# Design review: a nanobody against elongation factor 1-beta

Target, elongation factor 1-beta from the TACK group: MGAILVVYKVFPEDIVEDFEPLKAKIKAILPQASAIEGWGTEDVAFGLKALLVQIRFPEDKMGVVEEFEQALAKIQGVSQAEAFNIRRTSRD

Starting nanobody, numbered sequentially along the chain: EVQLVESGGGLVQPGRSLTLSCAASGFPVLTGIMGWYRQAPGKQRELVAAIGRRSIYYADSVKGRFTISRDNAKNSIYLQMNSLRPEDTALYYCAAFEIRLRQSYWGQGTQVTVSS

Structure prediction before any mutation:
Amino acid sequence: MGAILVVYKVFPEDIVEDFEPLKAKIKAILPQASAIEGWGTEDVAFGLKALLVQIRFPEDKMGVVEEFEQALAKIQGVSQAEAFNIRRTSRD
Amino acid sequence: EVQLVESGGGLVQPGRSLTLSCAASGFPVLTGIMGWYRQAPGKQRELVAAIGRRSIYYADSVKGRFTISRDNAKNSIYLQMNSLRPEDTALYYCAAFEIRLRQSYWGQGTQVTVSS
Repeated sequence: MGAILVVYKVFPEDIVEDFEPLKAKIKAILPQASAIEGWGTEDVAFGLKALLVQIRFPEDKMGVVEEFEQALAKIQGVSQAEAFNIRRTSRD
Repeated sequence: EVQLVESGGGLVQPGRSLTLSCAASGFPVLTGIMGWYRQAPGKQRELVAAIGRRSIYYADSVKGRFTISRDNAKNSIYLQMNSLRPEDTALYYCAAFEIRLRQSYWGQGTQVTVSS
């Protein structure tokens, strides 16, 4: 079954020394049948780091990606979030 | 237009103090991250201190000696540099980062020289 893989870049509103609270908030909004495949960070500027998260979404559920993206942008402490990389897995 | 103007640099003896000032225009100091970078001759520019809405960062080399602060009424940030050492000699830049636009702004720099 196919899936949609998206890497999100999540920009905090402030310098963050420990990303575990933000990761927990992201886990809490994960849609059904979706999975987090990995985490990372990227240096942005001035001690600010962005949090990277790769999420696997089910291909056959309408609206799950948009629902997640709207929820992600509303998390307290998030300035903005953007899809950095989007790909589909194919049947093999 | 965003402008950042540094002042307060100079020549001082080791162990003395200086205060650097950065006046911002076109950038409300409460809405982004501001900070101080420095670049010594032959070295890469390095972040010294930064101040966000609820957070402050210091490089390990300056912790306990330098203090960053903000004055909203003057739309300015400051770097109080105590117990100065020769290795603090550098061109000090005020910098600002607008998170939403992912835009950086830089001042022209103010020279700090710590020498006998």

All structures and outcomes here are computed predictions that have not been tested by experiment.

## 1. R54N+I99V

Predicted status of R54N+I99V: affinity about level with the starting design, which remains the template. Binder position 54, in CDR2, hydrogen-bonds to target D14 through its backbone, which may explain why either side chain serves.

In CDR3, the shorter V99 keeps I99's contact with target L48, loses target E13 and gains a backbone hydrogen bond to target Q80. Binder S55 loses its backbone bond to D14, and binder F97 its packing on L48. Gains and losses appear to cancel.

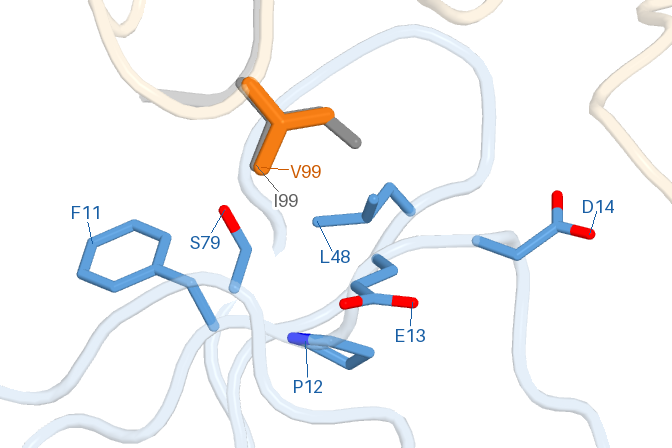
I99V near target F11, E13 and L48, with the old side chain gray, the new one orange and target residues blue. These views use one predicted model apiece and draw its polar contacts as dashes; a bond that most other predictions lack is treated as absent in the text.

## 2. S55G

In silico, the S55G candidate's affinity improves over the template, and the replacement is carried forward. Glycine gives up serine's side-chain hydrogen bond to target D14 but keeps the backbone one. Binder A50 now meets target F46 and binder Y57 meets target G47, although binder F97 leaves target L48. Glycine's small size and flexibility plausibly let CDR2 settle closer.

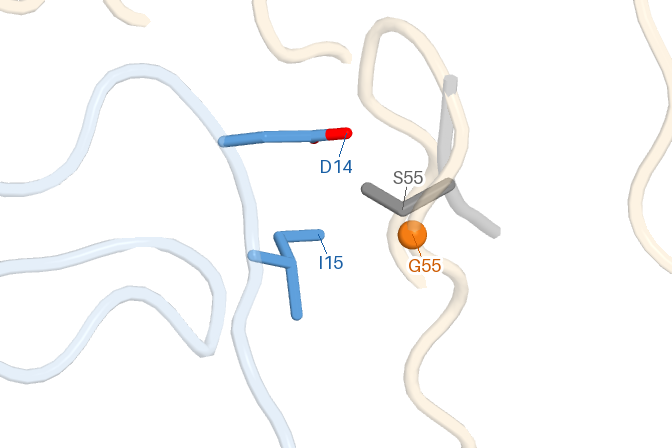
S55G beside target D14 and I15.

## 3. G55R+F97W+I99L

Introduced into the binder, G55R+F97W+I99L lowers predicted affinity, so the template stays. R55 lies against target D14 and I15 but lacks glycine's backbone bond to D14. W97 adds target L48 to its contacts with target V44, A45 and F46, while L99 loses L48. Binder R100 and R102 gain hydrogen bonds to target Q80, but R100 loses its bond to the target S79 backbone. The new contacts evidently do not compensate, and no single replacement can be blamed.

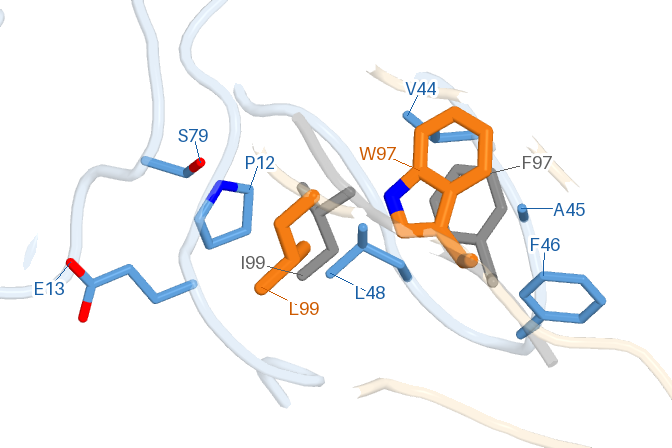
F97W+I99L among target E13, V44, F46 and L48.

## 4. T31S+R102L+S104A

T31S+R102L+S104A is a predicted improvement for binding and becomes the template. In CDR3, L102 keeps arginine's contact with target F11 while giving up the salt bridge to target E82. A104 rests against target F46, which serine only grazed, and the backbones of binder I99 and R100 gain hydrogen bonds to target Q80.

Position 31, in CDR1, makes no lasting contact before or after. Nonpolar side chains probably suit the target's aromatic rings, but the gain belongs to the set.

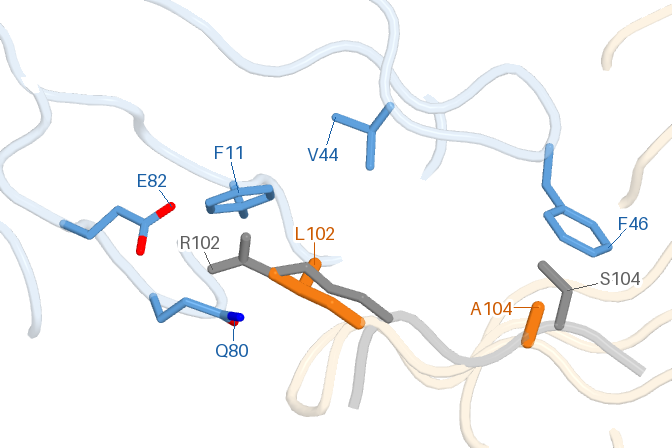
R102L+S104A with target F11, F46, Q80 and E82.

## 5. G52N+R54K+I99L

G52N+R54K+I99L greatly weakens modelled binding and is dropped. The complex has no reliable arrangement, so only the old contacts offer clues. In the template, G52 skims target D14 and I15, the R54 backbone bonds to D14, and I99 sits against target E13 and L48. A side chain at 52 might crowd the loop, though the cause is unresolved.

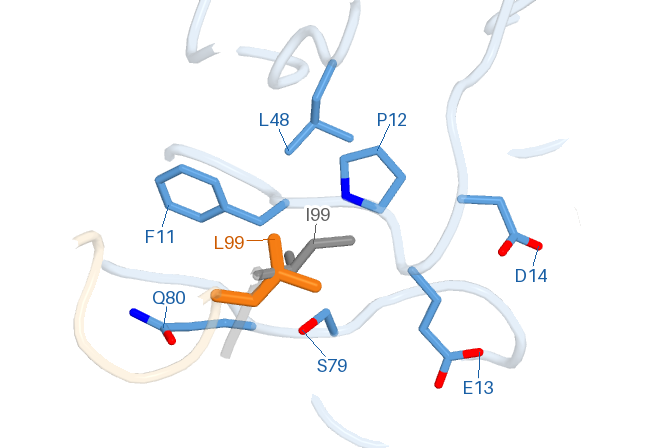
I99L near target E13, L48 and Q80.

## 6. I99H

Predicted status of I99H: affinity sharply diminished versus the template, which is kept. The candidate cannot be placed on the target with confidence. Binder I99 packs against target E13 and L48 while its backbone bonds to target Q80, and a flat, more polar ring is probably a poor substitute for that branched aliphatic side chain.

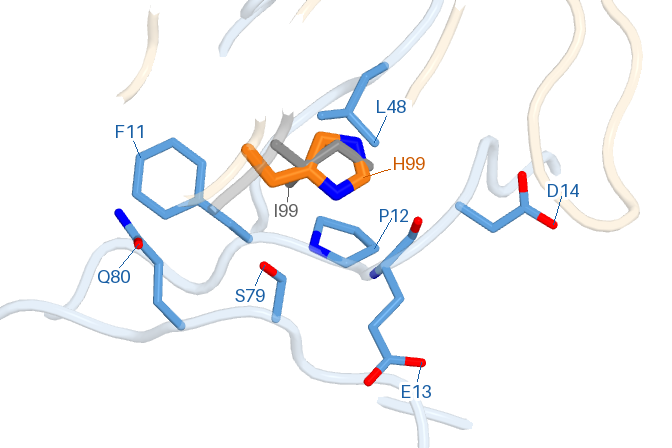
I99H near target E13, L48 and Q80.

## 7. G32M+R54N

In silico, the G32M+R54N candidate's affinity rises above the template's, and both replacements are kept. Position 32, in CDR1, has no persistent target contact as glycine or methionine. N54 makes the same backbone bond to target D14 that arginine did. The contacts do not explain the gain or show which replacement supplies it.

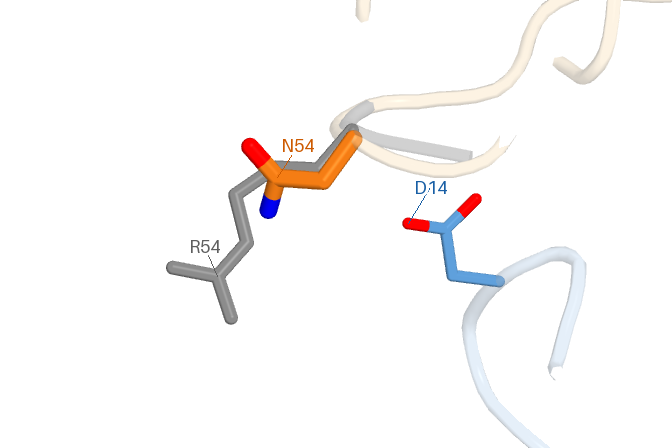
R54N beside target D14.

## 8. N54R+L102R

Introduced into the binder, N54R+L102R reduces predicted affinity and is not kept. Position 54 holds its backbone bond to target D14. R102 still touches target F11 and restores the salt bridge to target E82, but binder I99 and R100 lose their backbone bonds to target Q80. Those bonds may be worth more than the charge pair.

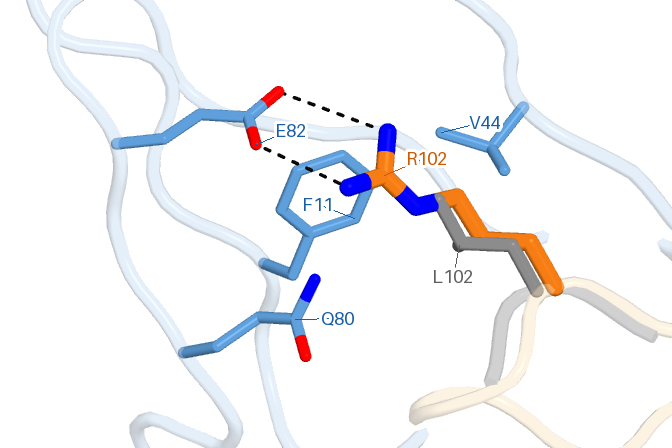
L102R with target F11, Q80 and E82.

## 9. L102D

L102D is a major setback for predicted binding, and the template stands. Aspartate abandons leucine's packing on target F11 and only brushes target V44. Binder I99 picks up F11, but binder R100 loses its backbone bond to target Q80. A short carboxylate covers an aromatic ring poorly and may also be repelled by target E82.

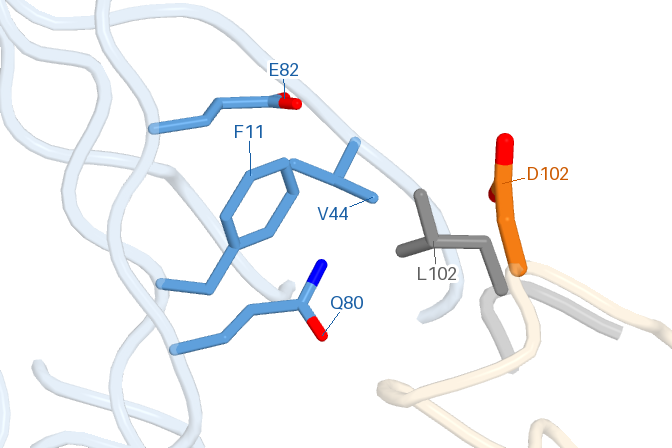
L102D with target F11, V44 and E82.

## 10. F97M+I99L

F97M+I99L weakens computed binding and is set aside. M97 keeps target A45 and F46 but exchanges target V44 for L48. L99 retains target E13 and the backbone bond to target Q80 while losing L48, as in candidate 3. The cost could come from removing the ring at 97, moving the branch point at 99, or both.

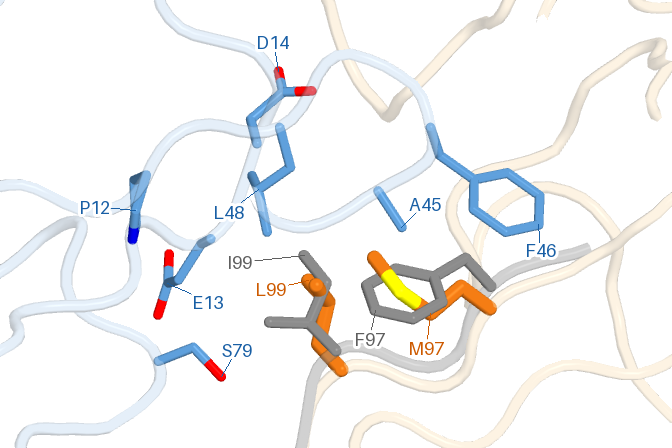
F97M+I99L among target E13, A45, F46 and L48.

## 11. A50W+N54R+I99V

Predicted status of A50W+N54R+I99V: affinity far below the template, which is unchanged. No dependable binding geometry emerges. Binder R54 and V99 have each appeared in well-defined complexes, so suspicion falls on W50. The template's small A50 lies directly against target F46, where an indole may not fit, although this candidate does not isolate it.

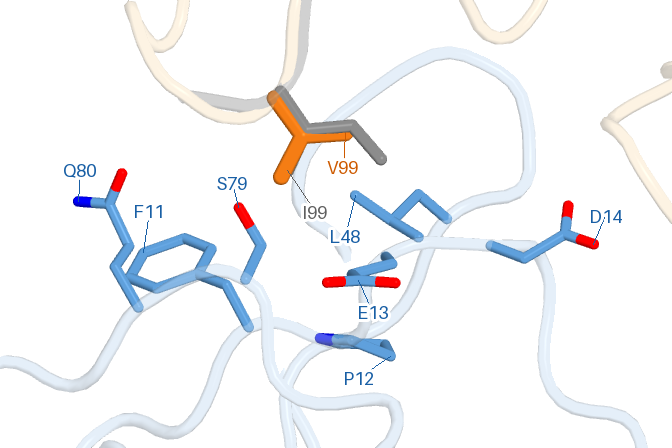
I99V near target E13, L48 and Q80.

## 12. A50F+G55V

In silico, the A50F+G55V candidate's affinity declines steeply, and neither replacement is kept. Its placement is too uncertain to read contacts from. Both replacements add bulk where the template's CDR2 approaches the target closely, with A50 on target F46 and the G55 backbone bonded to target D14. Crowding or a strained loop could each be responsible.

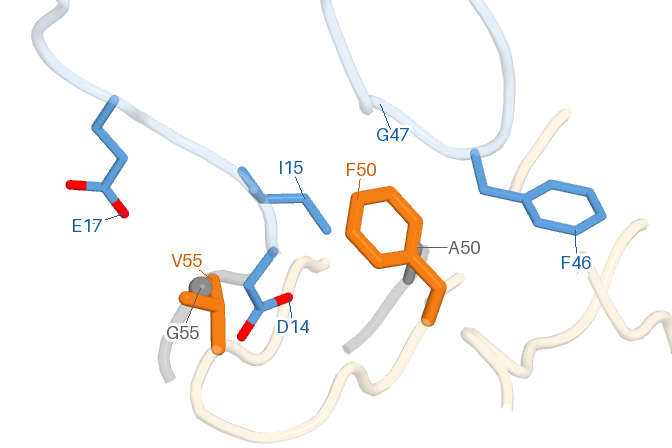
A50F+G55V with target D14, I15, F46 and G47.

## 13. R100T

Introduced into the binder, R100T compromises predicted affinity, so arginine stays. R100 bonds through its side chain to the backbone of target S79, and through its own backbone to target Q80. Threonine hardly reaches either residue. The long hydrogen-bond donor probably helps hold this part of CDR3 against the target strand.

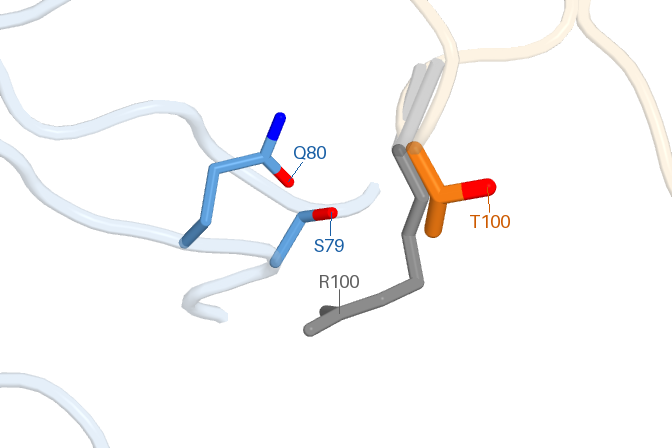
R100T beside target S79 and Q80.

## 14. A50V

A50V is a severe setback for modelled binding and is discarded. Valine keeps alanine's contact with target F46 and adds target I15, and binder W106 also meets F46. However, binder I33 and L47 come off F46, and binder Y57 comes off target G47. Even a little extra bulk seems to disrupt the surrounding packing, consistent with the candidates carrying W50 and F50.

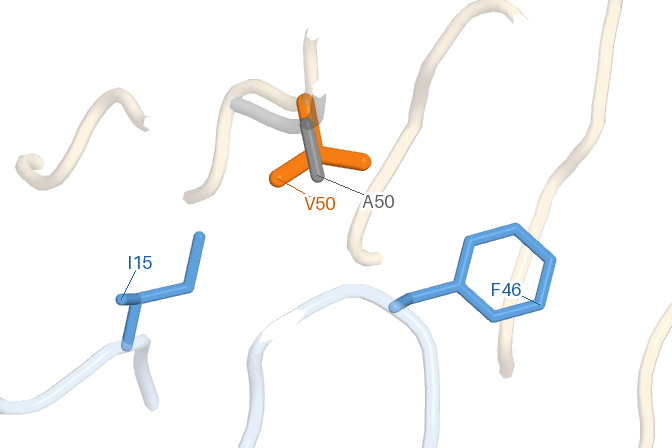
A50V beside target I15 and F46.

## 15. I33V+M34Y+I99Y

I33V+M34Y+I99Y greatly weakens predicted binding, leaving the template in place. No trustworthy complex is obtained. In the template, I33 touches target I15, F46 and L48, M34 only grazes F46, and I99 lies on target E13 and L48. A ring at 99 recalls I99H, but trimming I33 or enlarging M34 could also contribute.

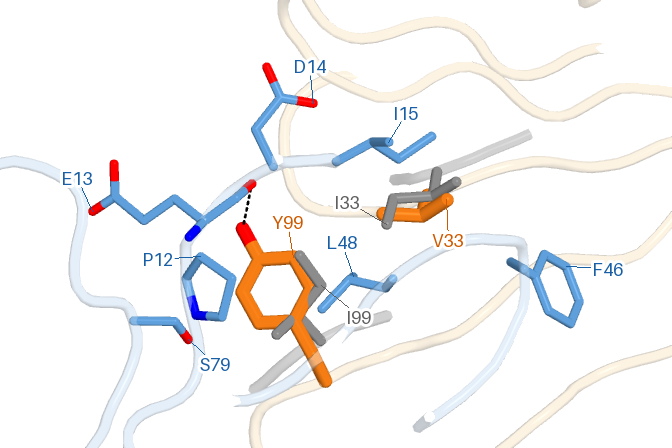
I33V+I99Y among target E13, I15, F46 and L48.

## 16. R53N+F97R

Predicted status of R53N+F97R: affinity greatly diminished, so the template is retained. The bound position is uncertain. Binder R53 had bonded to target D14 through its backbone, which asparagine could in principle also do. F97R is the likelier cause, since it puts a charge where a ring covered nonpolar target V44, A45 and F46, but it is not tested alone.

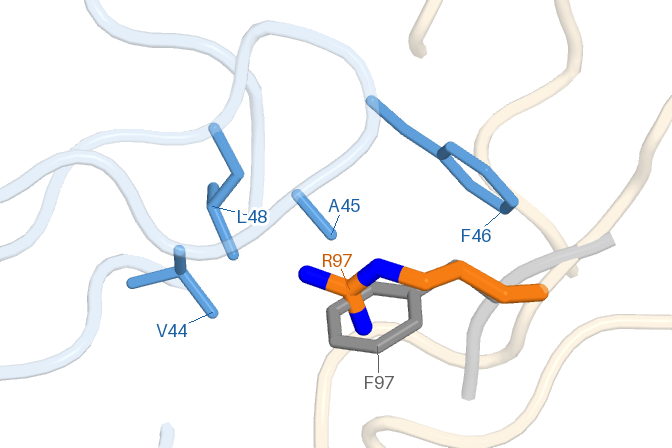
F97R with target V44, A45, F46 and L48.

## 17. G55Q+A95N+A96I

In silico, the G55Q+A95N+A96I candidate's affinity falls far short of the template's, and it is dropped. It has no convincing placement on the target. In the template, the G55 backbone bonds to target D14, A95 sits against target F46, and A96 scarcely touches that ring. Every replacement enlarges a small residue, so crowding is plausible, but their effects cannot be separated.

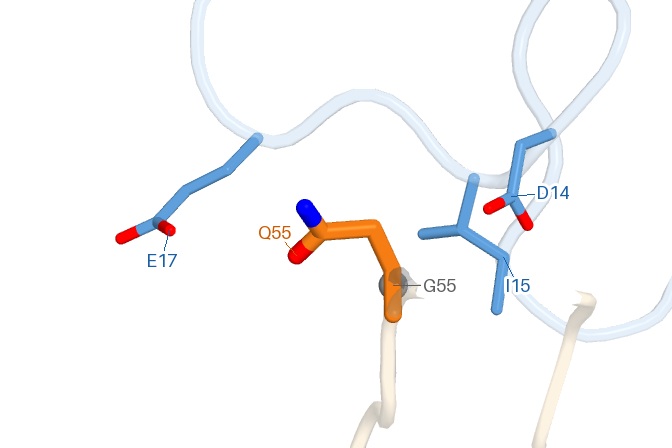
G55Q near target D14, I15 and E17.

## 18. L102R

Introduced into the binder alone, L102R lowers predicted affinity, so leucine stays. As in candidate 8, arginine keeps target F11 and forms the salt bridge to target E82, while binder I99 and R100 lose their backbone bonds to target Q80. This ties the exchange to position 102 and suggests that leucine lets CDR3 sit better along the target strand.

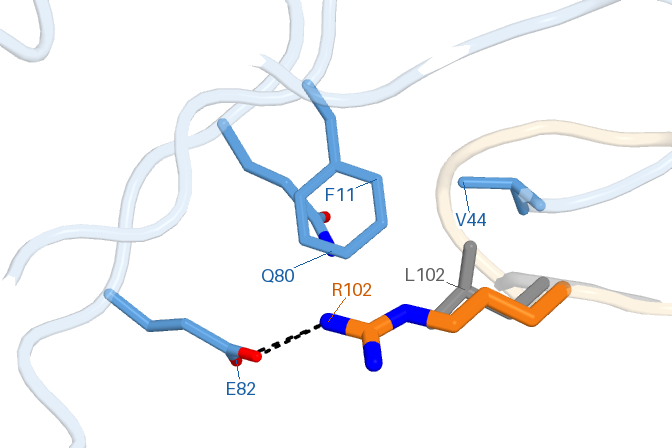
L102R with target F11, Q80 and E82.

## The resulting design and what the target favors

The best design is candidate 7, which carries T31S+G32M+R54N+S55G+R102L+S104A. It is predicted to bind far better than the starting nanobody, with a confidently modelled interface.

Its sequence: EVQLVESGGGLVQPGRSLTLSCAASGFPVLSMIMGWYRQAPGKQRELVAAIGRNGIYYADSVKGRFTISRDNAKNSIYLQMNSLRPEDTALYYCAAFEIRLLQAYWGQGTQVTVSS

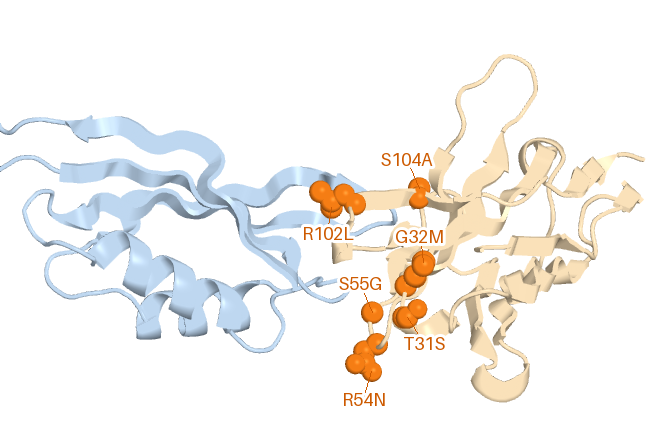
The whole final complex, with the target pale blue, the binder pale orange and side chains that differ from the start as orange spheres.

The predictions favor a close, largely nonpolar fit around target F46, formed by binder I33, Y37, L47, A50, A95, F97 and A104. Y37 also hydrogen-bonds to the F46 backbone, and binder Y57 covers target G47. Position 50 does best as alanine, with even valine costly. Phenylalanine remains the choice at 97, though its alternatives appear only alongside other replacements.

Target D14 is held by the backbone of binder residues 53 to 55, with glycine preferred at 55. In CDR3, the predictions favor isoleucine at 99 against target E13 and L48, arginine at 100 to reach target S79, and leucine at 102 on target F11. They argue against bulk at 50, a ring at 99 and either charge at 102, including a salt bridge to target E82 that comes at the expense of the backbone bonds to target Q80.